# Single-residue changes in a minibinder against a bacterial ATP-binding cassette protein

The target was a bacterial ATP-binding cassette domain-containing protein.

Target sequence: MSFLELKSLTKNFGGLCAVDGFSLDIAKGSVNALVGPNGCGKSTLFNLITGTIRPDSGEVLFAGVNITGRPPHEIARLGIGRKFQVPAIFDELTVRENLIVASRKQNDRTAQADILAQIHLEDQADTLAGELAHGQKQWLEIGLLLAQAPALILLDEPTAGMTAPETRATAELIHRINRDRGLTVLVIEHDMGFIEHLACPVHVMSKGKILKSGNFSEIRNDADVKALYFGTAEETVDA

Starting minibinder: GIDYEKYREDSKREMVVLDRVVDMILKGASDEEIDKEIRKEFKDDEESYKRVKRIVKFLKKNGLKVYYGGDQ

Predicted starting complex, target first:
Amino acid sequence: MSFLELKSLTKNFGGLCAVDGFSLDIAKGSVNALVGPNGCGKSTLFNLITGTIRPDSGEVLFAGVNITGRPPHEIARLGIGRKFQVPAIFDELTVRENLIVASRKQNDRTAQADILAQIHLEDQADTLAGELAHGQKQWLEIGLLLAQAPALILLDEPTAGMTAPETRATAELIHRINRDRGLTVLVIEHDMGFIEHLACPVHVMSKGKILKSGNFSEIRNDADVKALYFGTAEETVDA
Amino acid sequence: GIDYEKYREDSKREMVVLDRVVDMILKGASDEEIDKEIRKEFKDDEESYKRVKRIVKFLKKNGLKVYYGGDQ
Repeated sequence: MSFLELKSLTKNFGGLCAVDGFSLDIAKGSVNALVGPNGCGKSTLFNLITGTIRPDSGEVLFAGVNITGRPPHEIARLGIGRKFQVPAIFDELTVRENLIVASRKQNDRTAQADILAQIHLEDQADTLAGELAHGQKQWLEIGLLLAQAPALILLDEPTAGMTAPETRATAELIHRINRDRGLTVLVIEHDMGFIEHLACPVHVMSKGKILKSGNFSEIRNDADVKALYFGTAEETVDA
Repeated sequence: GIDYEKYREDSKREMVVLDRVVDMILKGASDEEIDKEIRKEFKDDEESYKRVKRIVKFLKKNGLKVYYGGDQ
């Protein structure tokens, strides 16, 4: 059943149509990737889902409830988590201490204790967060989201600035939290190596619309997608 | 490596104590009352005591909004 429904969403900014009749259904417990060139509307779409901005038309339904245009704090309380709309990493605290603070006032603390291993940071539990490498900070940020026990997480380019091994580890992290927690995940990315390893449905966005949906192989081999990704498709030699 | 069962149990206790202490701060408890409460829970566990104290010191310095801001 659809857990998140985006129904004909449209958003204009001064005549520029950033999202144009966009529709997408996300099943509960699924992992989905949203891809496309910079400026194609992906971040605008996440802003519409989280209530940061209001659509000009269309609807957002979450778990059967119409959340269109609700304030971000109301939407967050429904269990939609997004990086950079929760407390940032506290550089002065250790990884362990960051997770303790982020787990505040949760009714069931058992799952929170497992976050450290799920985010690949068990060996850095007592390391100051400010001393983490970039990829490790990205994993900690996902851990901070998990600490709030979300039902759906929105990840905006979670592999930005990562090495190839870290990108693979991030895909493994996402599969682990999806499997172990039944967590629904929607990822914005353009790194094709990550998308391939993530092995989930891929939705290609172009000029505010869905161009094509399918598995990685179907998307990578599609002539229209190749034409769209001419500049980003250059990473095909990144193995 | 790390004793994961100990880590898991320590973290659960630390989270519970932190919530309690933050509530005490909001109600105007003194630094002495707060330290006594943390020490009571961790009297034989210096590491947990120090971690919770560090977090409390950080929260008081930066404001309790840091602790509640993620749900706003």

All structures and binding effects here are model predictions, and experiments might show something different.

## Trial 1: E14Y

E14, in the binder's first helix, lay against target I100. With E14Y, the binder was predicted to bind the target much less readily.

Y14 still touched I100, but binder L18 lost target V101, and binder M15 and D19 lost backbone-mediated hydrogen bonds with target R109 and K105. Despite gains elsewhere, the bulky ring may have unsettled this stretch of helix. The change was discarded.

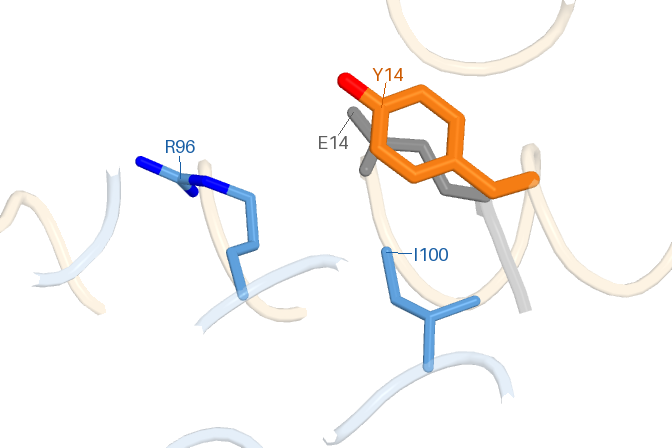
E14Y near target R96 and I100, with the old side chain in gray, the new one in orange and target residues in blue. These views use one predicted model apiece and draw its polar contacts as dashes; the text goes by what most predictions agree on, which may be fewer bonds.

## Trial 2: V66K

V66, in the binder's fourth helix, touched target F90. For this binder, V66K helped predicted binding.

K66 had no lasting target contact. Elsewhere, binder V16 met target R109, binder D23 formed a salt bridge with target R104, and binder Y68 hydrogen-bonded to the backbone of target V101, although M15 lost its hydrogen bond. The benefit was probably indirect, arising from a resettled interface. V66K entered the parent sequence.

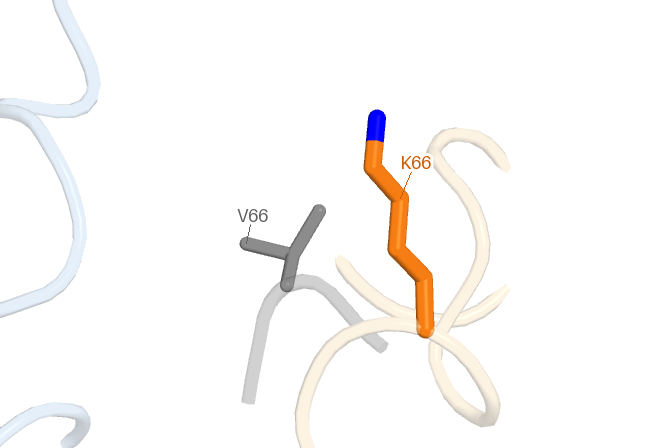
V66K, with the old binder laid onto the new pose and no target residue close enough to draw.

## Trial 3: V22F

V22, in the binder's first helix, rested against target R104. The V22F variant's computed binding was far weaker than that of the parent sequence.

F22 still reached R104, and binder L59 gained target F90, but binder Y68 lost its hydrogen bond to target V101. The ring was probably too large for a space that suited valine. V22 was retained.

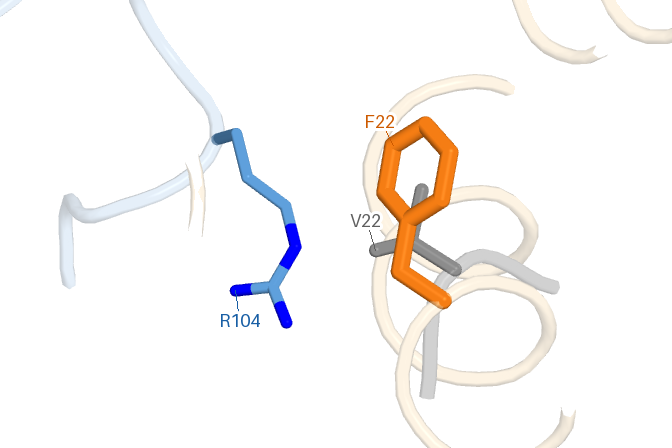
V22F beside target R104.

## Trial 4: V22A

The same binder valine, next to target R104, was shortened to alanine. Carrying V22A, the binder was expected to bind less readily.

A22 no longer held R104. Binder K12 and V16 also lost target R109, and binder M15 lost target Q112. Together with V22F, this suggested a need for an intermediate size, long enough to reach R104 without crowding it. The parent sequence was unchanged.

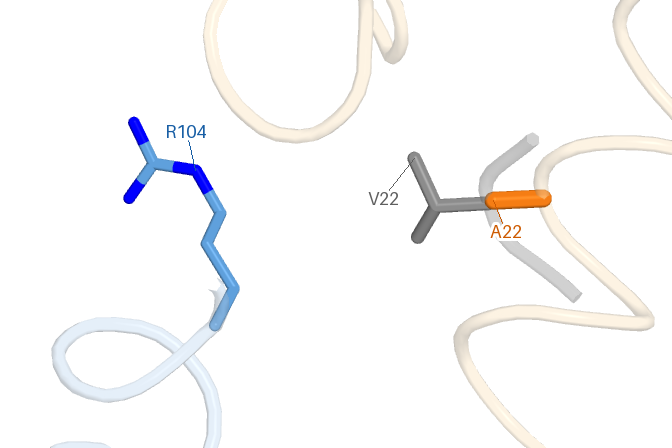
V22A beside target R104.

## Trial 5: Y7R

Y7, early in the binder's first helix, lay against target R96 and L116. In the model, Y7R hindered binding.

R7 kept R96, reached target A125, and formed a salt bridge and a hydrogen bond with target E122, but it gave up L116. The new polar contacts apparently did not make up for the aromatic ring against that leucine, perhaps because exposed salt bridges compete with water. Y7 was kept.

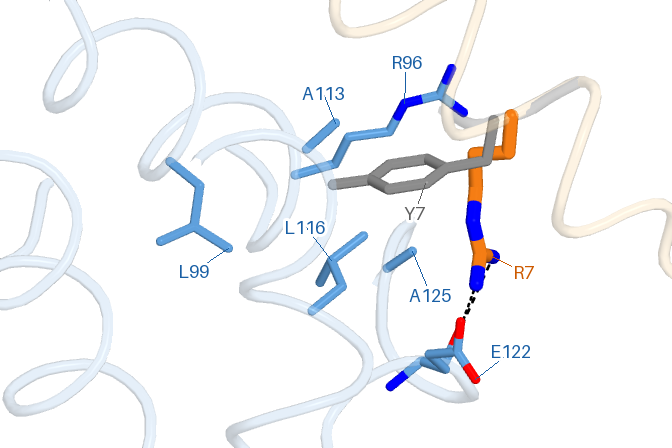
Y7R among target R96, L99, A113, L116, E122 and A125.

## Trial 6: D23K

D23, in the binder's first helix, formed salt bridges with target R104 and K105. Predicted binding of the D23K variant was weaker than that of the parent sequence.

K23 made no stable target contact, and nearby binder D19 lost contacts with both R104 and K105. Losing the salt bridges was the likely cost, possibly compounded by a positive charge facing a positive loop. The change was dropped.

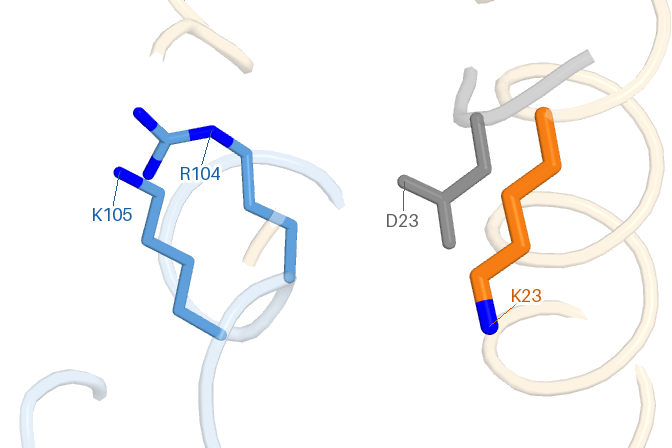
D23K near target R104 and K105.

## Trial 7: D23E

Binder D23, the partner of target R104 and K105, was next lengthened by a methylene group while keeping its charge. With D23E, the modelled binder bound less readily.

E23 held neither salt bridge, and binder D19 again lost contacts with K105. Negative charge alone therefore seemed insufficient: the shorter aspartate probably placed its carboxylate where the loop could use it. D23 stayed.

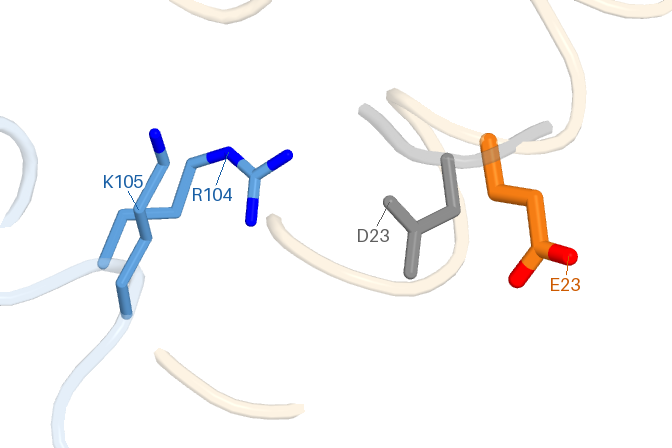
D23E near target R104 and K105.

## Trial 8: K12L

K12, in the binder's first helix, touched target R109 and T110. For this binder, K12L was predicted to be roughly binding-neutral.

L12 kept R109 and lost T110, with no other contacts altered. Leucine could presumably stand in for the hydrocarbon part of lysine, whose charge seemed to matter little here. The parent sequence kept K12.

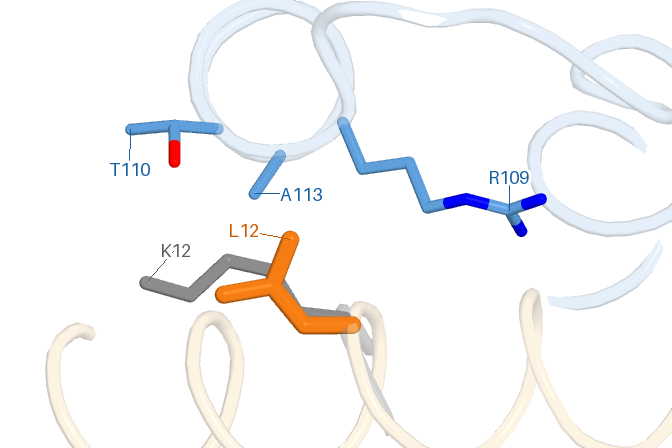
K12L near target R109, T110 and A113.

## Trial 9: R54E

R54, in the binder's third helix, formed a salt bridge with target E97 and a hydrogen bond to the backbone of target E92. The R54E variant's modelled binding fell far below that of the parent sequence.

E54 only grazed E97, and binder R8, M15 and D19 also lost contacts. Glutamate could replace neither of arginine's interactions, which probably explained the drop, and it brought negative charge to an acidic patch. The change was rejected.

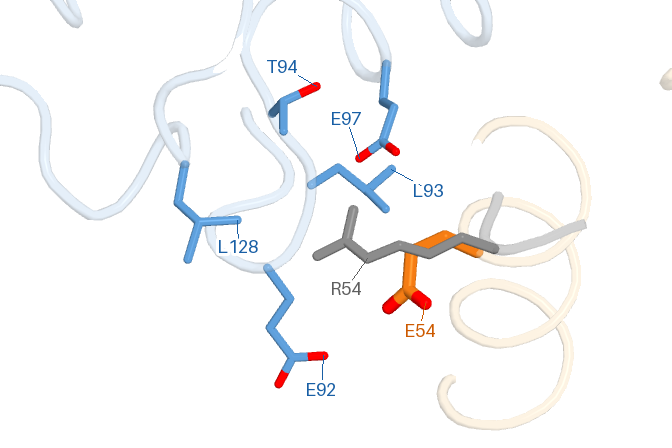
R54E facing target E92, L93, T94, E97 and L128.

## Trial 10: L64I

L64, in the binder's fourth helix, had no persistent contact with the target. Once it carried L64I, the binder was predicted to bind less readily.

I64 also stayed off the target. Binder Y68 gained contact with target V101, while binder D23 lost its salt bridge with target R104. The β-branched isoleucine may have disturbed the binder's own helix packing, though the contacts did not establish a cause. L64 was retained.

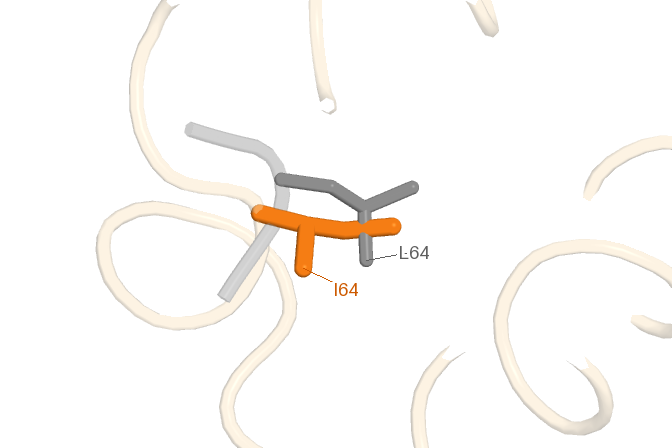
L64I, with no target residue close enough to draw.

## Trial 11: E14D

Binder E14, which lay against target I100, was shortened to aspartate. E14D hindered computed binding.

D14 still touched I100, but binder L18 lost that residue, and binder K12 and V16 lost target R109. A new salt bridge from binder K61 to target E92 evidently did not compensate. Both replacements at position 14 kept the I100 contact yet loosened others along the helix, suggesting that glutamate best supported its placement. E14 remained.

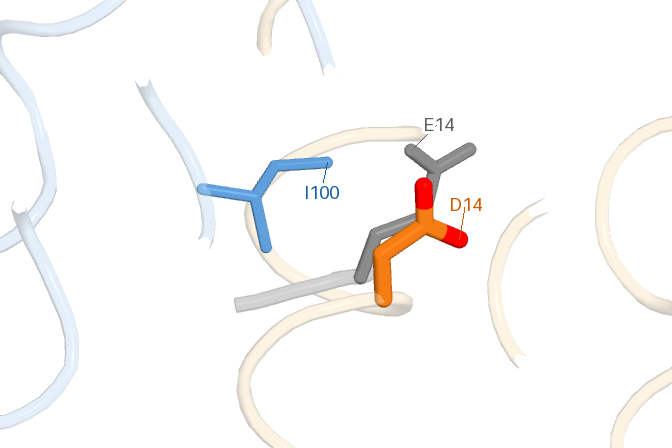
E14D beside target I100.

## Trial 12: S11T

S11, in the binder's first helix, made only glancing contact with target A113. The S11T variant's predicted binding was stronger than that of the parent sequence.

T11 sat firmly against A113, and no other contacts changed. The added methyl group probably filled some empty space beside the alanine. S11T joined V66K in the parent sequence.

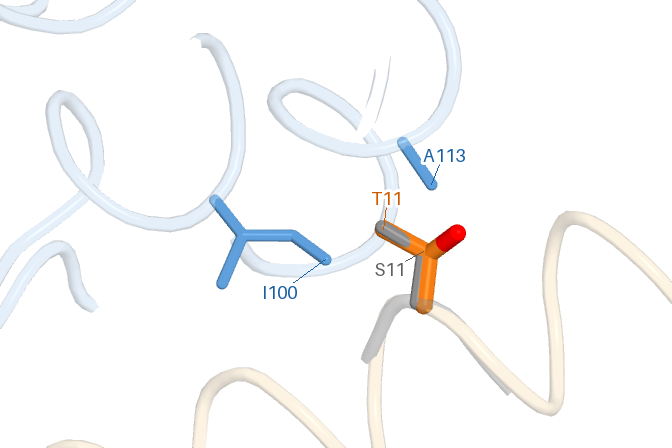
S11T near target I100 and A113.

## Trial 13: Y7M

Binder Y7, in contact with target R96 and L116, was replaced by the flexible, nonpolar methionine. With Y7M, the binder was expected to bind less readily.

M7 kept both partners and added target A113. However, binder T11 lost A113, binder Y4 lost target E122, and binder K12 shifted from target R109 to T110. As with Y7R, the result suggested that the flat, rigid ring mattered, since touching L116 was not enough. The change was discarded.

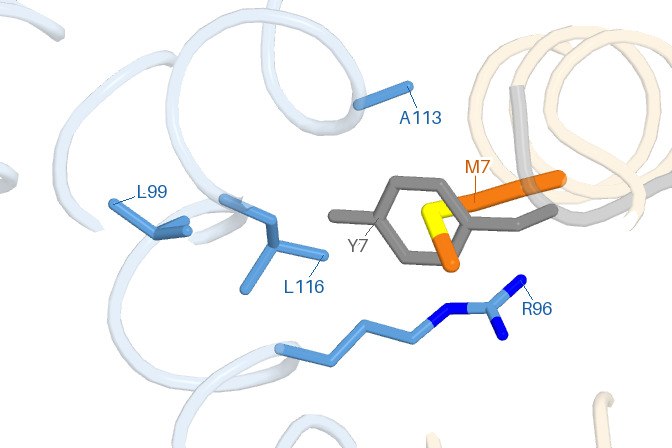
Y7M among target R96, L99, A113 and L116.

## Trial 14: T11F

Binder T11, which rested against target A113, was enlarged to phenylalanine. For this binder, T11F helped modelled binding.

F11 kept A113 and extended to target L99, I100 and Q112, while binder M15 lost I100. The ring appeared to fill a largely nonpolar hollow between target helices that serine and threonine had left mostly empty. F11 was carried into the parent sequence.

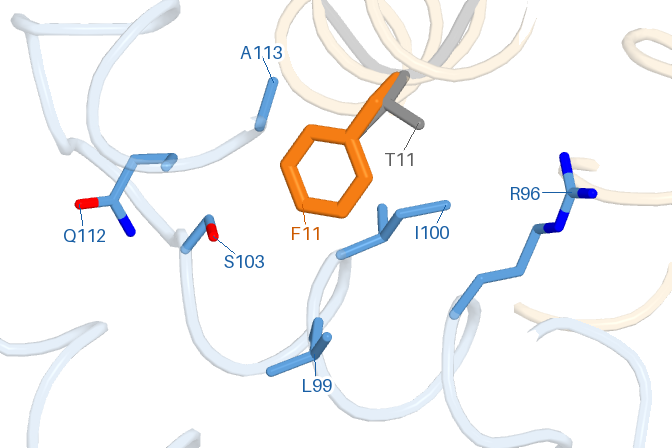
T11F among target R96, L99, I100, S103, Q112 and A113.

## Trial 15: R54Q

Binder R54, bonded to target E97 and the E92 backbone, was changed to the polar but uncharged glutamine. Computed binding of the R54Q variant was far weaker than that of the parent sequence.

Q54 had no lasting target contact, and the binder adopted a different pose. Because glutamine introduced no charge repulsion, the loss of arginine's own interactions seemed enough to dislodge the binder. R54 was kept.

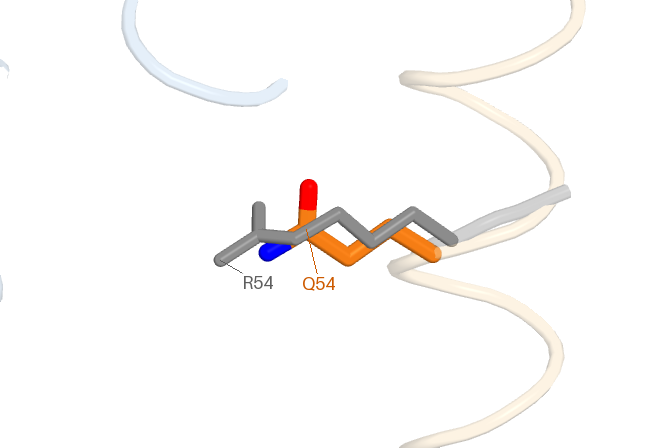
R54Q, with the old binder laid onto the new pose and no target residue close enough to draw.

## Trial 16: R54I

Binder R54, the partner of target E92 and E97, was replaced by the nonpolar isoleucine. With R54I, the binder was predicted to bind much less readily.

I54 did not engage the target, and the pose shifted. Binder K12 and V16 lost target R109, and binder M15 lost target Q112. Acidic, neutral polar and nonpolar replacements had all fared similarly, pointing to arginine as an anchor for the whole binder. The change was not adopted.

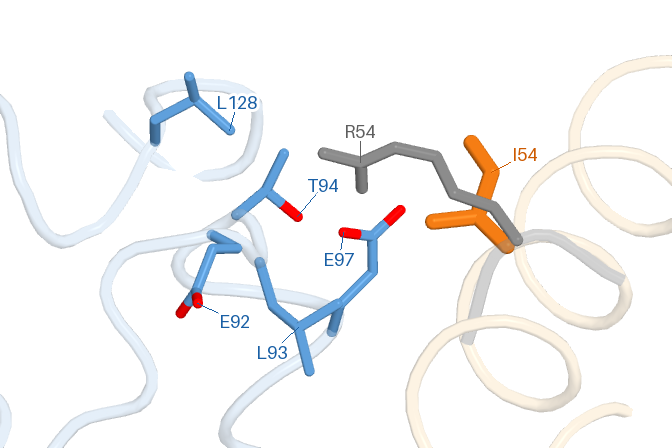
R54I facing target E92, L93, T94, E97 and L128.

## Final design

The best design came from trial 14 and differed from the start by S11F and V66K. Its predicted binding was far better than that of the starting design, and its interface was modelled with confidence.

Final sequence: GIDYEKYREDFKREMVVLDRVVDMILKGASDEEIDKEIRKEFKDDEESYKRVKRIVKFLKKNGLKKYYGGDQ

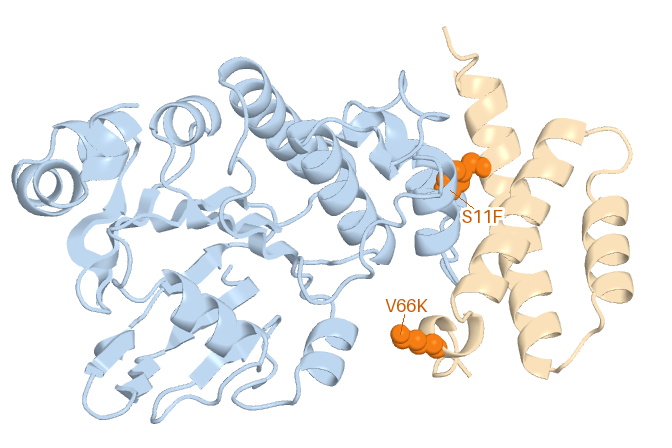
The final complex, with the target in pale blue, the binder in pale orange and side chains that differ from the start as orange spheres.

## What the predictions favored against this target

The predictions favored a nonpolar center flanked by well-placed charges. In the center, binder position 11 did best with phenylalanine against target L99, I100, Q112 and A113. Tyrosine was preferred at binder position 7, against target R96 and L116, and valine at binder position 22, against target R104. Binder L18, I55 and F58 covered target I100, V101, F90 and L93, although these positions were never varied.

On one flank, target E97 and the E92 backbone called for arginine at binder position 54. On the other, target R104 and K105 favored aspartate at binder position 23. Glutamate was the best residue tried at binder position 14, and position 12 accepted lysine or leucine. Lysine was preferred to valine at binder position 66, apparently indirectly.

The predictions argued most strongly against replacing binder R54 or placing aromatic rings at binder positions 14 and 22. They also disfavored trimming V22, giving up the Y7 ring, and even the conservative changes E14D, D23E and L64I.